# Questions for a Nanobody on a Spliceosomal Protein

What would you put in front of an arginine that sits in the middle of a binding site, with acidic residues close by? It offers a positive charge and a long side chain to lie against, and its neighbours offer the opposite charge. That arginine belongs to our target, a putative spliceosomal U5 snRNP-specific protein from Trypanosoma; the spliceosome is the machinery that removes introns from RNA transcripts. Every structure and every binding outcome here is computed, not measured.

Target: MTELTRLHSAWDVDRHIVLEGEKLVLIRFSHYGEATEQEEDMAHTLSTRQIDEVLVALAPKVRKYCTIYVVSTLEVPEFNVMYELGHSREPFAVMFFYRNAHIRVDVGTGNNNKINFVVSEDELLSIADAAYRAGRSGKTIAYSEKKFTTAAVRR

The binder is a nanobody, numbered sequentially along the chain shown.

Starting nanobody: QVKLQESGGGLVQPGGSLRLSCASSVPFGPNVILGWYRQAPGKQRELVAGINSGGRTYYADSVKGRFTISRDDAKNTVFLQMNSLTTEDTAVYYCNAYDDGPDAVRVYWGQGTQVTVSS

Here is the predicted structure of the unmutated complex.
Amino acid sequence: MTELTRLHSAWDVDRHIVLEGEKLVLIRFSHYGEATEQEEDMAHTLSTRQIDEVLVALAPKVRKYCTIYVVSTLEVPEFNVMYELGHSREPFAVMFFYRNAHIRVDVGTGNNNKINFVVSEDELLSIADAAYRAGRSGKTIAYSEKKFTTAAVRR
Amino acid sequence: QVKLQESGGGLVQPGGSLRLSCASSVPFGPNVILGWYRQAPGKQRELVAGINSGGRTYYADSVKGRFTISRDDAKNTVFLQMNSLTTEDTAVYYCNAYDDGPDAVRVYWGQGTQVTVSS
């Protein structure tokens, strides 16, 4: 069984992004899941659950080049303005960092800053691999071979 | 150490009913969301139904009105009542627990139980 480590503070998040010199850092931010009491928004709670289930399955496959963390945007609000997190229309956001640089990924949706919709394990593996290769090459944007339609994403 | 065990699967005729059970080796924690997934041959596993600790439920569109998820925390068990079954409901059904804990997210899966709907 694999688990996703939770980070509890902005300092802790920054520390893990800055000090990881070899691996891609994947962070899943979510406003929903653990303590959210939004009675009419079960779909957003389930979206966070679904991406976390994908991440748990992904983690052993990418262990050699990617480290995965989860962060509550309620507990750690300091990144919310910078990355446009924690608003009611976005159940979660998956973001990539390499050697203290935010790695953007073009998946064809126009939002290169984050993945905020549920993708399959194979799709996320492809995206993470592209982000890692871009970061290793000194770039801050990666291009995913897999492209998604507007109907699958939030704009 | 959490172990989930499904039971109640089997062969049933179209229009029939089955009740799946999933027993946990330990009590469910306060942050656990339970669910049932299914996987048909050649297809990806899909979420069928979910229930949070407060009793709120979710259903896939394909099963709404026919399936009911419930939980009995005193017995450490989650159930799926399946009515009006069709051949398209044939799949392995998996119990799932999503634990959104303070130090980590953890996901637990059962081994699965086969449901076959056939004449």
């Amino acid at each position: 069984m694999t688990e996703l480590t939770r980070l509890h503070s902005a300092w802790d998040v920054d520390r893990h992004i800055v000090l990881e010199g070899e691996k891609l850092v994947l962070i899943r931010f979510s406003h929903y899941g653990e303590a959210t009491e939004q009675e009419e928004d079960m779909a957003h709670t389930l979206s966070t659950r679904q991406i976390d289930e994908v991440l748990v399955a992904l983690a052993p496959k990418v262990r050699k080049y990617c480290t995965i963390y989860v962060v509550s945007t309620l507990e750690v609000p300091e990144f919310n303005v910078m990355y446009e997190l924690g608003h009611s229309r976005e159940p979660f956001a998956v973001m990539f960092f390499y050697r203290n640089a935010h790695i953007r990924v073009d998946v064809g949706t126009g939002n290169n800053n984050k993945i905020n919709f549920v993708v399959s394990e194979d799709e996320l593996l492809s995206i993470a691999d592209a982000a890692y290769r871009a970061g290793r090459s000194g770039k801050t944007i990666a291009y995913s071979e897999k492209k998604f339609t507007t109907a699958a994403v939030r704009r | 150490q959490v172990k989930l065990q499904e039971s109640g699967g089997g062969l049933v005729q179209p229009g029939g009913s089955l009740r799946l059970s999933c027993a946990s080796s330990v009590p469910f924690g306060p942050n656990v969301i339970l669910g049932w997934y299914r996987q048909a041959p050649g297809k990806q596993r899909e979420l069928v139904a979910g229930i949070n600790s407060g009793g709120r439920t979710y259903y896939a569109d394909s099963v709404k009105g026919r399936f009911t998820i419930s939980r009995d925390d005193a017995k450490n068990t989650v159930f799926l009542q399946m009515n009006s079954l069709t051949t398209e409901d044939t799949a392995v059904y998996y119990c799932n627990a999503y634990d959104d804990g303070p130090d980590a997210v953890r996901v637990y899966w059962g081994q699965g139980t086969q449901v076959t709907v056939s004449s």

The arginine is target Arg49. In the starting model, binder Tyr98 lies against it and also hydrogen-bonds to target Asp52, while binder Ile33 and Asn96 reach Arg49 too. Around this centre, binder Tyr58 covers target Met42 and Leu46, and binder Asp100 forms a salt bridge with target Arg6. The third binding loop, CDR3, also pairs backbone to backbone with the target's first strand, through Asp103 to Arg6 and Val105 to Leu4.

The starting nanobody is our first template. A mutant replaces it only if it is predicted to bind better.

## 1. Tyr98Ile

Would you say that the Tyr98Ile substitution, in CDR3, tends to improve or spoil binding to the target? It is predicted to spoil it, and the template stays. Tyr98 touches target Arg49 and Asp52, with a hydrogen bond to Asp52. Ile98 keeps only the contact with Arg49. The likely reason is polarity: isoleucine's side chain cannot hydrogen-bond to the aspartate. New contacts from binder Ile33 to Thr45 and binder Asn52 to Met42 do not appear to make up for it.

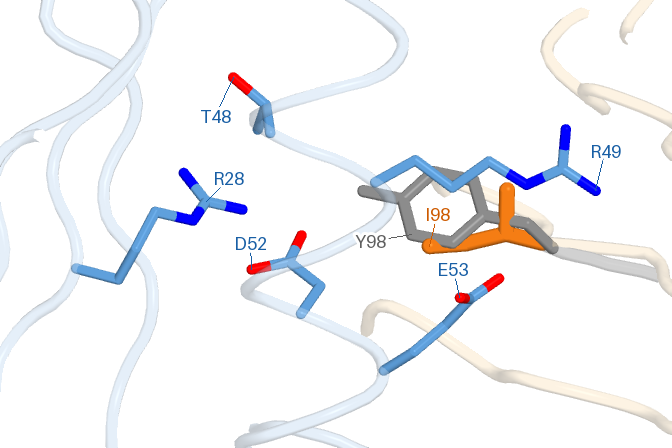
Close-up of Tyr98Ile, with the old side chain in gray, the new one in orange and target residues including Arg49, Asp52 and Glu53 in blue. Dashes in these pictures mark polar contacts in a single prediction; the text goes by what most predictions agree on, which may be fewer bonds.

## 2. Arg106Trp

Now to the far end of CDR3. Does Arg106Trp give the target a stronger partner than the template? No, a weaker one, by prediction, so the template stands. Arg106 rests on target Glu3 and forms a salt bridge with it. Trp106 still rests on Glu3, but it is uncharged and the salt bridge goes. Binder Ala104 also loses its contact with Glu3, while binder Val107 gains a backbone pairing with Thr2. The lost charge pairing may matter, though these contacts alone cannot prove it.

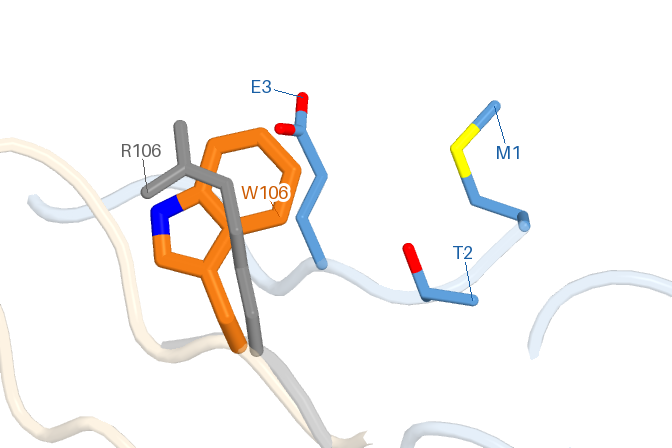
Close-up of Arg106Trp beside target residues Met1, Thr2 and Glu3.

## 3. Asn52Phe/Tyr98Asp/Ala104Leu

So if I introduce Asn52Phe/Tyr98Asp/Ala104Leu, does binding go down? Yes, it is predicted to drop, and the template is unchanged. In CDR2, Asn52 only grazes target Met42, whereas Phe52 spreads over Ala35, Met42, Thr45 and Leu46. Leu104 rests on Glu3 as Ala104 does. At position 98, the contacts with Asp52 vanish; Asp98 meets Arg49 but also sits near Glu53. Two negative charges side by side probably repel, which may outweigh the extra contact from Phe52. Binder Asn96 loses its hydrogen bond to Arg49 as well. With three substitutions together, no single one can be blamed.

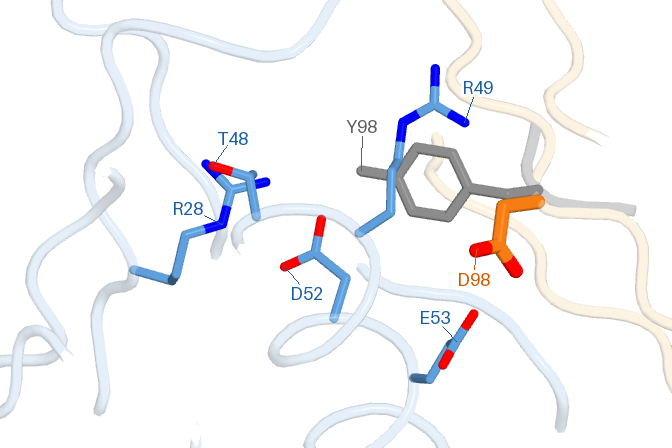
Close-up of Tyr98Asp, with target residues Arg49, Asp52 and Glu53 among those drawn.

## 4. Asp100Gln/Gly101Asp/Asp103Tyr

Is Asp100Gln/Gly101Asp/Asp103Tyr, all within CDR3, an upgrade? No, a large downgrade, according to the prediction, and the template remains. Asp100 holds target Arg6 by a salt bridge. Gln100 replaces that with a hydrogen bond, and its side chain adds another to the backbone of Gly33. Positions 101 and 103 keep their backbone hydrogen bonds to Arg6. Perhaps, then, the missing negative charge opposite Arg6 is part of the cost, but the mutant does not separate the three substitutions.

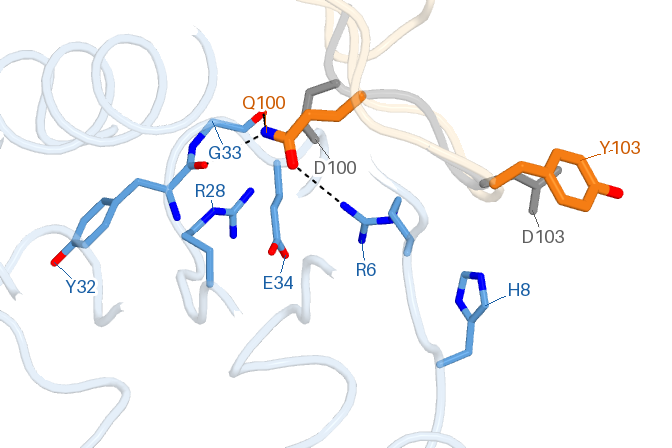
Close-up of Asp100Gln and Asp103Tyr, with target residues Arg6, His8 and Gly33 among those drawn.

## 5. Gly50Arg/Arg56Met/Gly101Asn

Does Gly50Arg/Arg56Met/Gly101Asn do anything to binding at all? Yes, it is expected to weaken it greatly, so we keep the template. Gly50, beside CDR2's tip, has only a light contact with target Arg49; Arg50 presses a second positive charge against it. Arg56 brushes Glu39, Glu40 and Met42, while Met56 settles on Thr36 and Glu37. Asn101 loses the backbone hydrogen bond that Gly101 makes to Arg6, and binder Asn96 lets go of Arg49. Repulsion between the two arginines is a plausible contributor, but the substitutions come as a set.

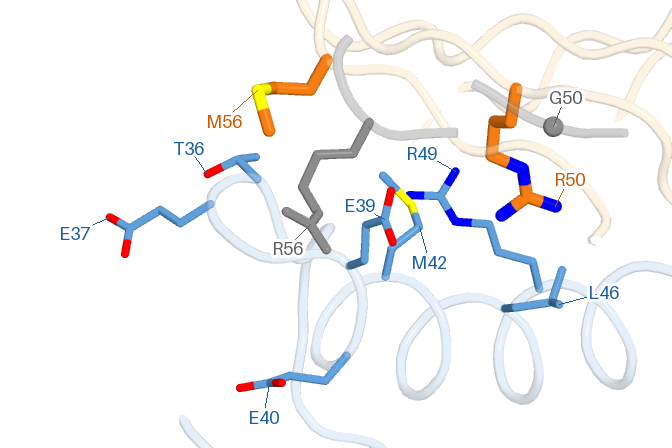
Close-up of Arg56Met and Gly50Arg, with target residues Glu37, Met42 and Arg49 among those drawn.

## 6. Tyr98Phe/Val107Glu/Tyr108Glu

Does Tyr98Phe/Val107Glu/Tyr108Glu push the affinity of the binder up or down? Down, and far down, in the prediction; the template holds its place. Before the change, Tyr98 engages Arg49 and Asp52, Val107 covers target Glu53 and Val56, and Tyr108 rests on Met1. Afterwards the model cannot place the binder dependably, so there are no new contacts to trust. One guess is that Glu107 brings a negative charge towards Glu53, where an uncharged valine sat. The roles of the other two stay unresolved.

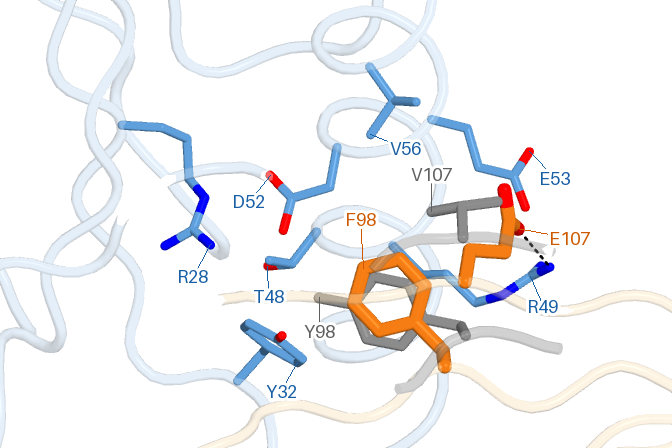
Close-up of Tyr98Phe and Val107Glu, with target residues Arg49, Asp52, Glu53 and Val56 among those drawn.

## 7. Tyr98Ala

What if we cut the side chain at 98 right back: does Tyr98Ala tend to improve or spoil binding? It tends to spoil it, the model predicts, and the template carries on. Ala98 still touches Arg49 but loses Asp52 entirely, and binder Asn96 drops its hydrogen bond to Arg49. Small new contacts appear, from binder Ile33 to Thr45 and from binder Asn52 to Met42. Alanine probably has too little side chain, and no polar group on it, to replace what tyrosine does here.

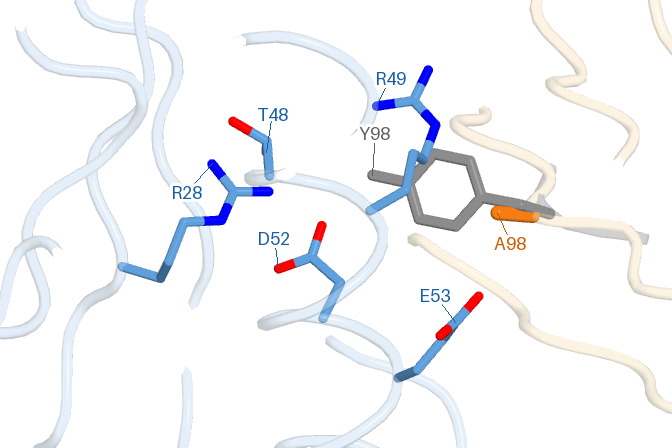
Close-up of Tyr98Ala, with target residues Arg49, Asp52 and Glu53 among those drawn.

## 8. Arg106Pro

Does Arg106Pro give the target a stronger partner than the template? No, a far weaker one, as computed, and the template stays put. Arg106 has its salt bridge and its packing with target Glu3. Proline has no charge with which to keep that salt bridge, which may contribute. Beyond that, the mutant's binding pose is too uncertain to read, so the contacts cannot explain the size of the fall.

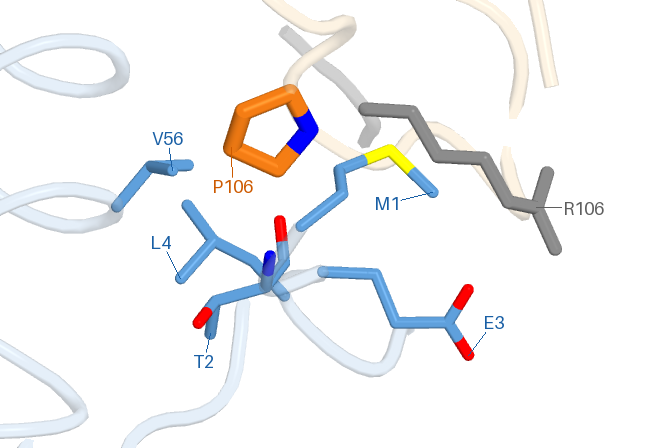
Close-up of Arg106Pro, the variant laid onto the earlier design's pose, with target residues Met1, Thr2, Glu3, Leu4 and Val56.

## 9. Tyr58Leu/Asp103Asn/Arg106Tyr

If I introduce Tyr58Leu/Asp103Asn/Arg106Tyr, does binding go down? No, it is predicted to go up, and this mutant becomes the new template. Leu58, in CDR2, covers target Met42 and Leu46 as Tyr58 does, and adds Ala43. Asn103 keeps the backbone pairing with Arg6 and gains a hydrogen bond to His8. Tyr106 gives up the salt bridge but still rests on Glu3. There are losses too: binder Asn96 releases Arg49, and Ala104 leaves Glu3. A nonpolar leucine plausibly suits the greasy patch around Met42, yet the gain belongs to the trio, not to any one member.

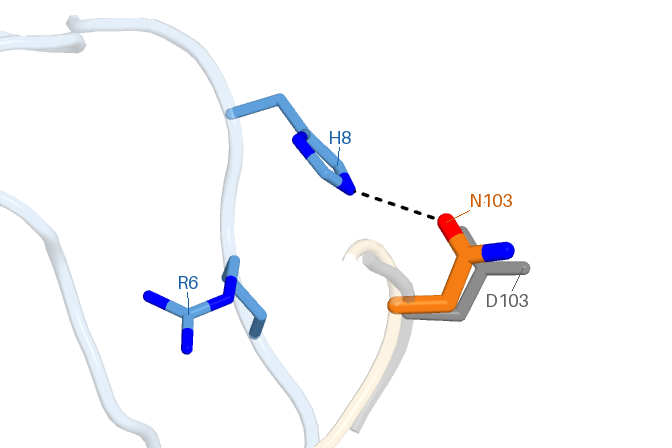
Close-up of Asp103Asn beside target residues Arg6 and His8.

## 10. Ala104Leu

With the new template, is Ala104Leu on its own an upgrade? No, a large downgrade in the prediction, so the template does not change. Ala104 has only light contacts with target Glu3, Leu4, Thr5 and Arg6. For Leu104 the model gives no dependable placement. Leucine's greater size may be hard to fit against this strand, but without a trustworthy pose that remains a guess.

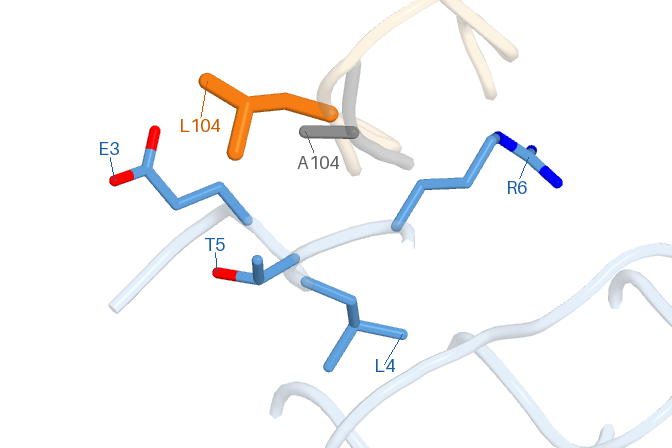
Close-up of Ala104Leu beside target residues Glu3, Leu4, Thr5 and Arg6.

## 11. Val32Ile/Gly54Ser/Gly101Ser

Does Val32Ile/Gly54Ser/Gly101Ser do anything to binding? Yes, it weakens it severely, by prediction, and we return to the template. Yet look at the contacts: positions 32 and 54 have no lasting touch with the target before or after, and Ser101 keeps the backbone hydrogen bond to Arg6. Nothing in this list explains so large a fall, and nothing tells us which substitution is responsible.

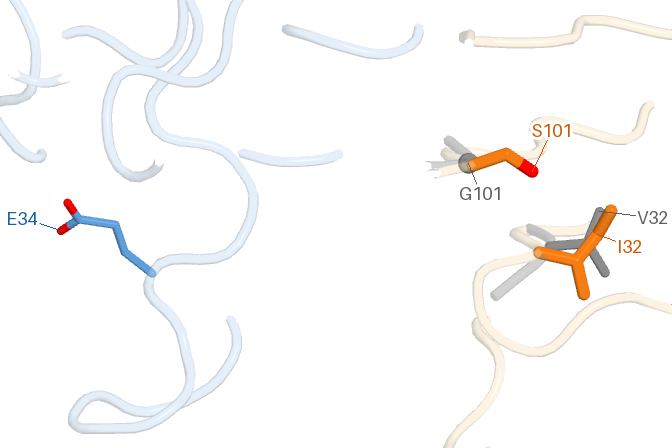
Close-up of Gly101Ser and Val32Ile, with target residue Glu34 drawn.

## 12. Ile33Val

Does Ile33Val, a small trim in CDR1, push affinity up or down? Up, the model predicts, and the mutant takes over as template. Ile33 touches target Met42 and Arg49; Val33 keeps only Arg49. So a contact is lost while the prediction improves. Perhaps the slightly smaller side chain fits better beside Arg49, but the contacts do not show why.

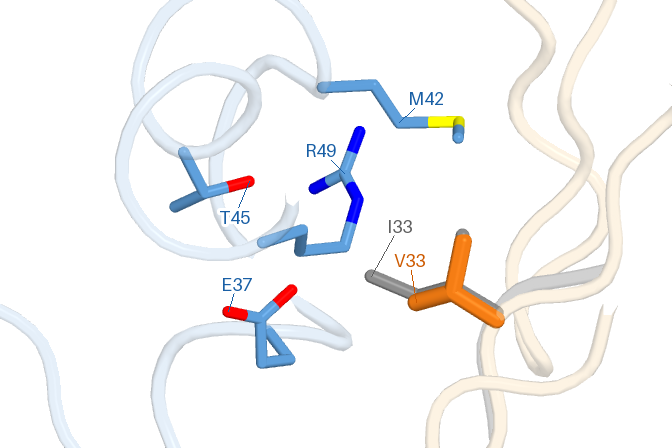
Close-up of Ile33Val beside target residues Glu37, Met42, Thr45 and Arg49.

## 13. Asn31Pro

Would Asn31Pro, also in CDR1, improve or spoil binding? It is predicted to spoil it badly, and the template remains. Asn31 lightly meets target Gln38; Pro31 lightly meets Ala35 instead. Meanwhile, the side chains of binder Asn52 and Arg56 gain hydrogen bonds to the backbones of Thr36 and Glu37, and Arg56 also reaches Gln38. More contacts, then, and a much poorer prediction: the interface list leaves this one unexplained.

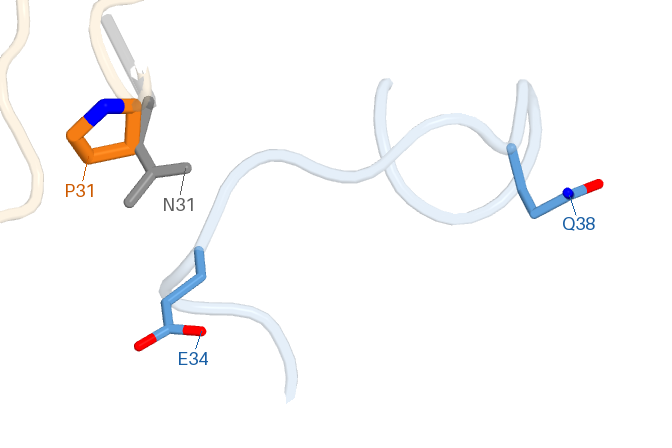
Close-up of Asn31Pro beside target residues Glu34 and Gln38.

## 14. Tyr98Asn/Asn103Phe/Tyr106Arg

Is Tyr98Asn/Asn103Phe/Tyr106Arg a stronger partner than the template? No, a weaker one, in the prediction, so the template stays. Asn98 makes hydrogen bonds to Arg49 and Glu53 but loses Asp52. Phe103 keeps the backbone pairing with Arg6 and loses the hydrogen bond to His8, as a nonpolar side chain would. Arg106 restores the salt bridge with Glu3. Binder Asn31 also gains contacts with Gly33, Glu34 and Arg49. Those gains evidently do not carry the set, though which loss weighs most is unclear.

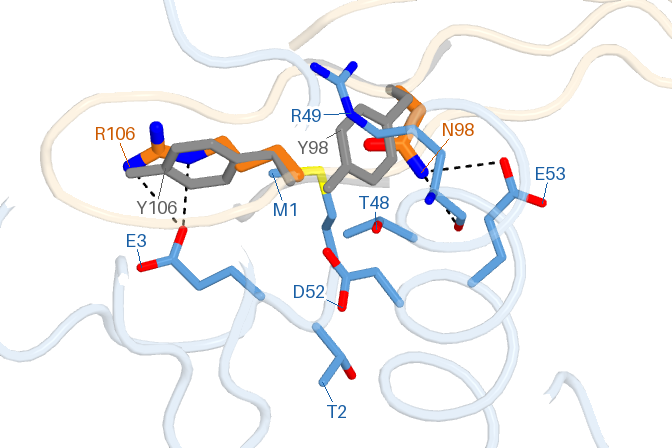
Close-up of Tyr98Asn and Tyr106Arg, with target residues Glu3, Arg49, Asp52 and Glu53 among those drawn.

## 15. Val33Ile/Leu58Tyr/Asn103Asp

And if I introduce Val33Ile/Leu58Tyr/Asn103Asp, does binding go down? Yes, it is predicted to drop sharply, and the template is kept. All three residues return to those of the starting nanobody, leaving Tyr106 as the only difference from it. Ile33 still rests on Arg49, and Asp103 keeps its hydrogen bonds to Arg6 and His8. Tyr58 loses Ala43, so a poorer match to the nonpolar patch may contribute. New hydrogen bonds, including one from binder Asn96 to Arg49, do not rescue the mutant. Tyr106 alone, it seems, does not account for the template's standing.

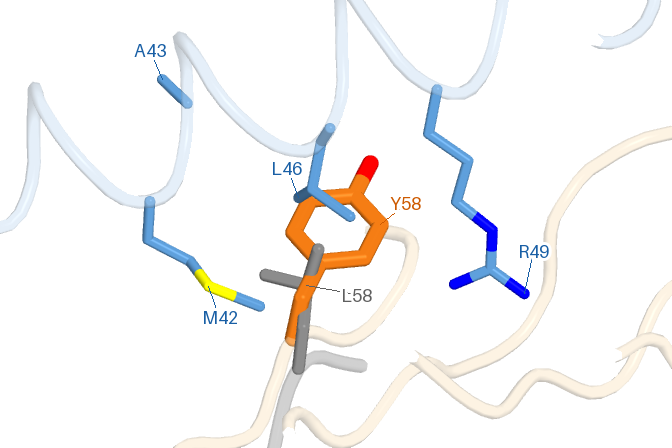
Close-up of Leu58Tyr beside target residues Met42, Ala43, Leu46 and Arg49.

## The best design

The best design is the template from Ile33Val. It carries Ile33Val/Tyr58Leu/Asp103Asn/Arg106Tyr relative to the start and is predicted to be a far better binder.

Final nanobody: QVKLQESGGGLVQPGGSLRLSCASSVPFGPNVVLGWYRQAPGKQRELVAGINSGGRTLYADSVKGRFTISRDDAKNTVFLQMNSLTTEDTAVYYCNAYDDGPNAVYVYWGQGTQVTVSS

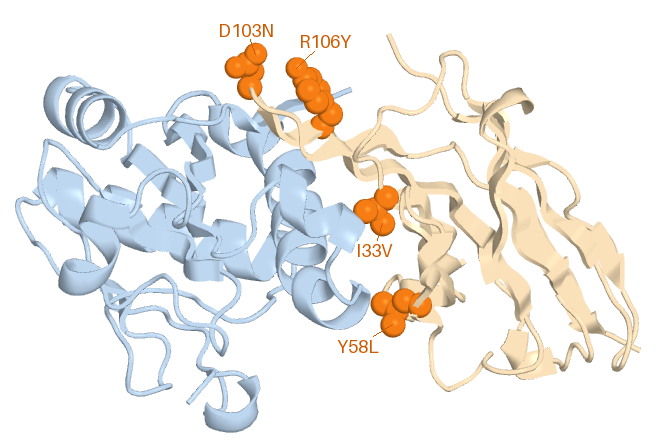
The whole final complex, with the target in pale blue, the binder in pale orange and the side chains that differ from the start as orange spheres.

## What this target wants from a binder

What do the predictions favor? At the centre, a tyrosine at binder position 98, touching Arg49 and Asp52. Isoleucine and alanine each fare worse alone, and aspartate, asparagine and phenylalanine appear only in losing sets. Next to it, valine at 33 is favored over isoleucine by a direct comparison.

Over Met42, Ala43 and Leu46, a nonpolar leucine at 58 looks suitable, though it was only tried in company. Along the first strand, keep alanine at 104, since leucine alone is predicted to be very costly. Asparagine at 103 and tyrosine at 106 belong to the favored combination, but their separate shares are unknown. At 106, tryptophan and proline each fare worse than arginine in the starting design.

More tentatively, keep the negative charge of Asp100 opposite Arg6, and keep Gly101, whose replacements all appear in poorly ranked sets. Avoid adding positive charge beside Arg49 or negative charge near Glu53. Leave Asn31 alone too: proline there is strongly disfavored, even though the contacts do not say why.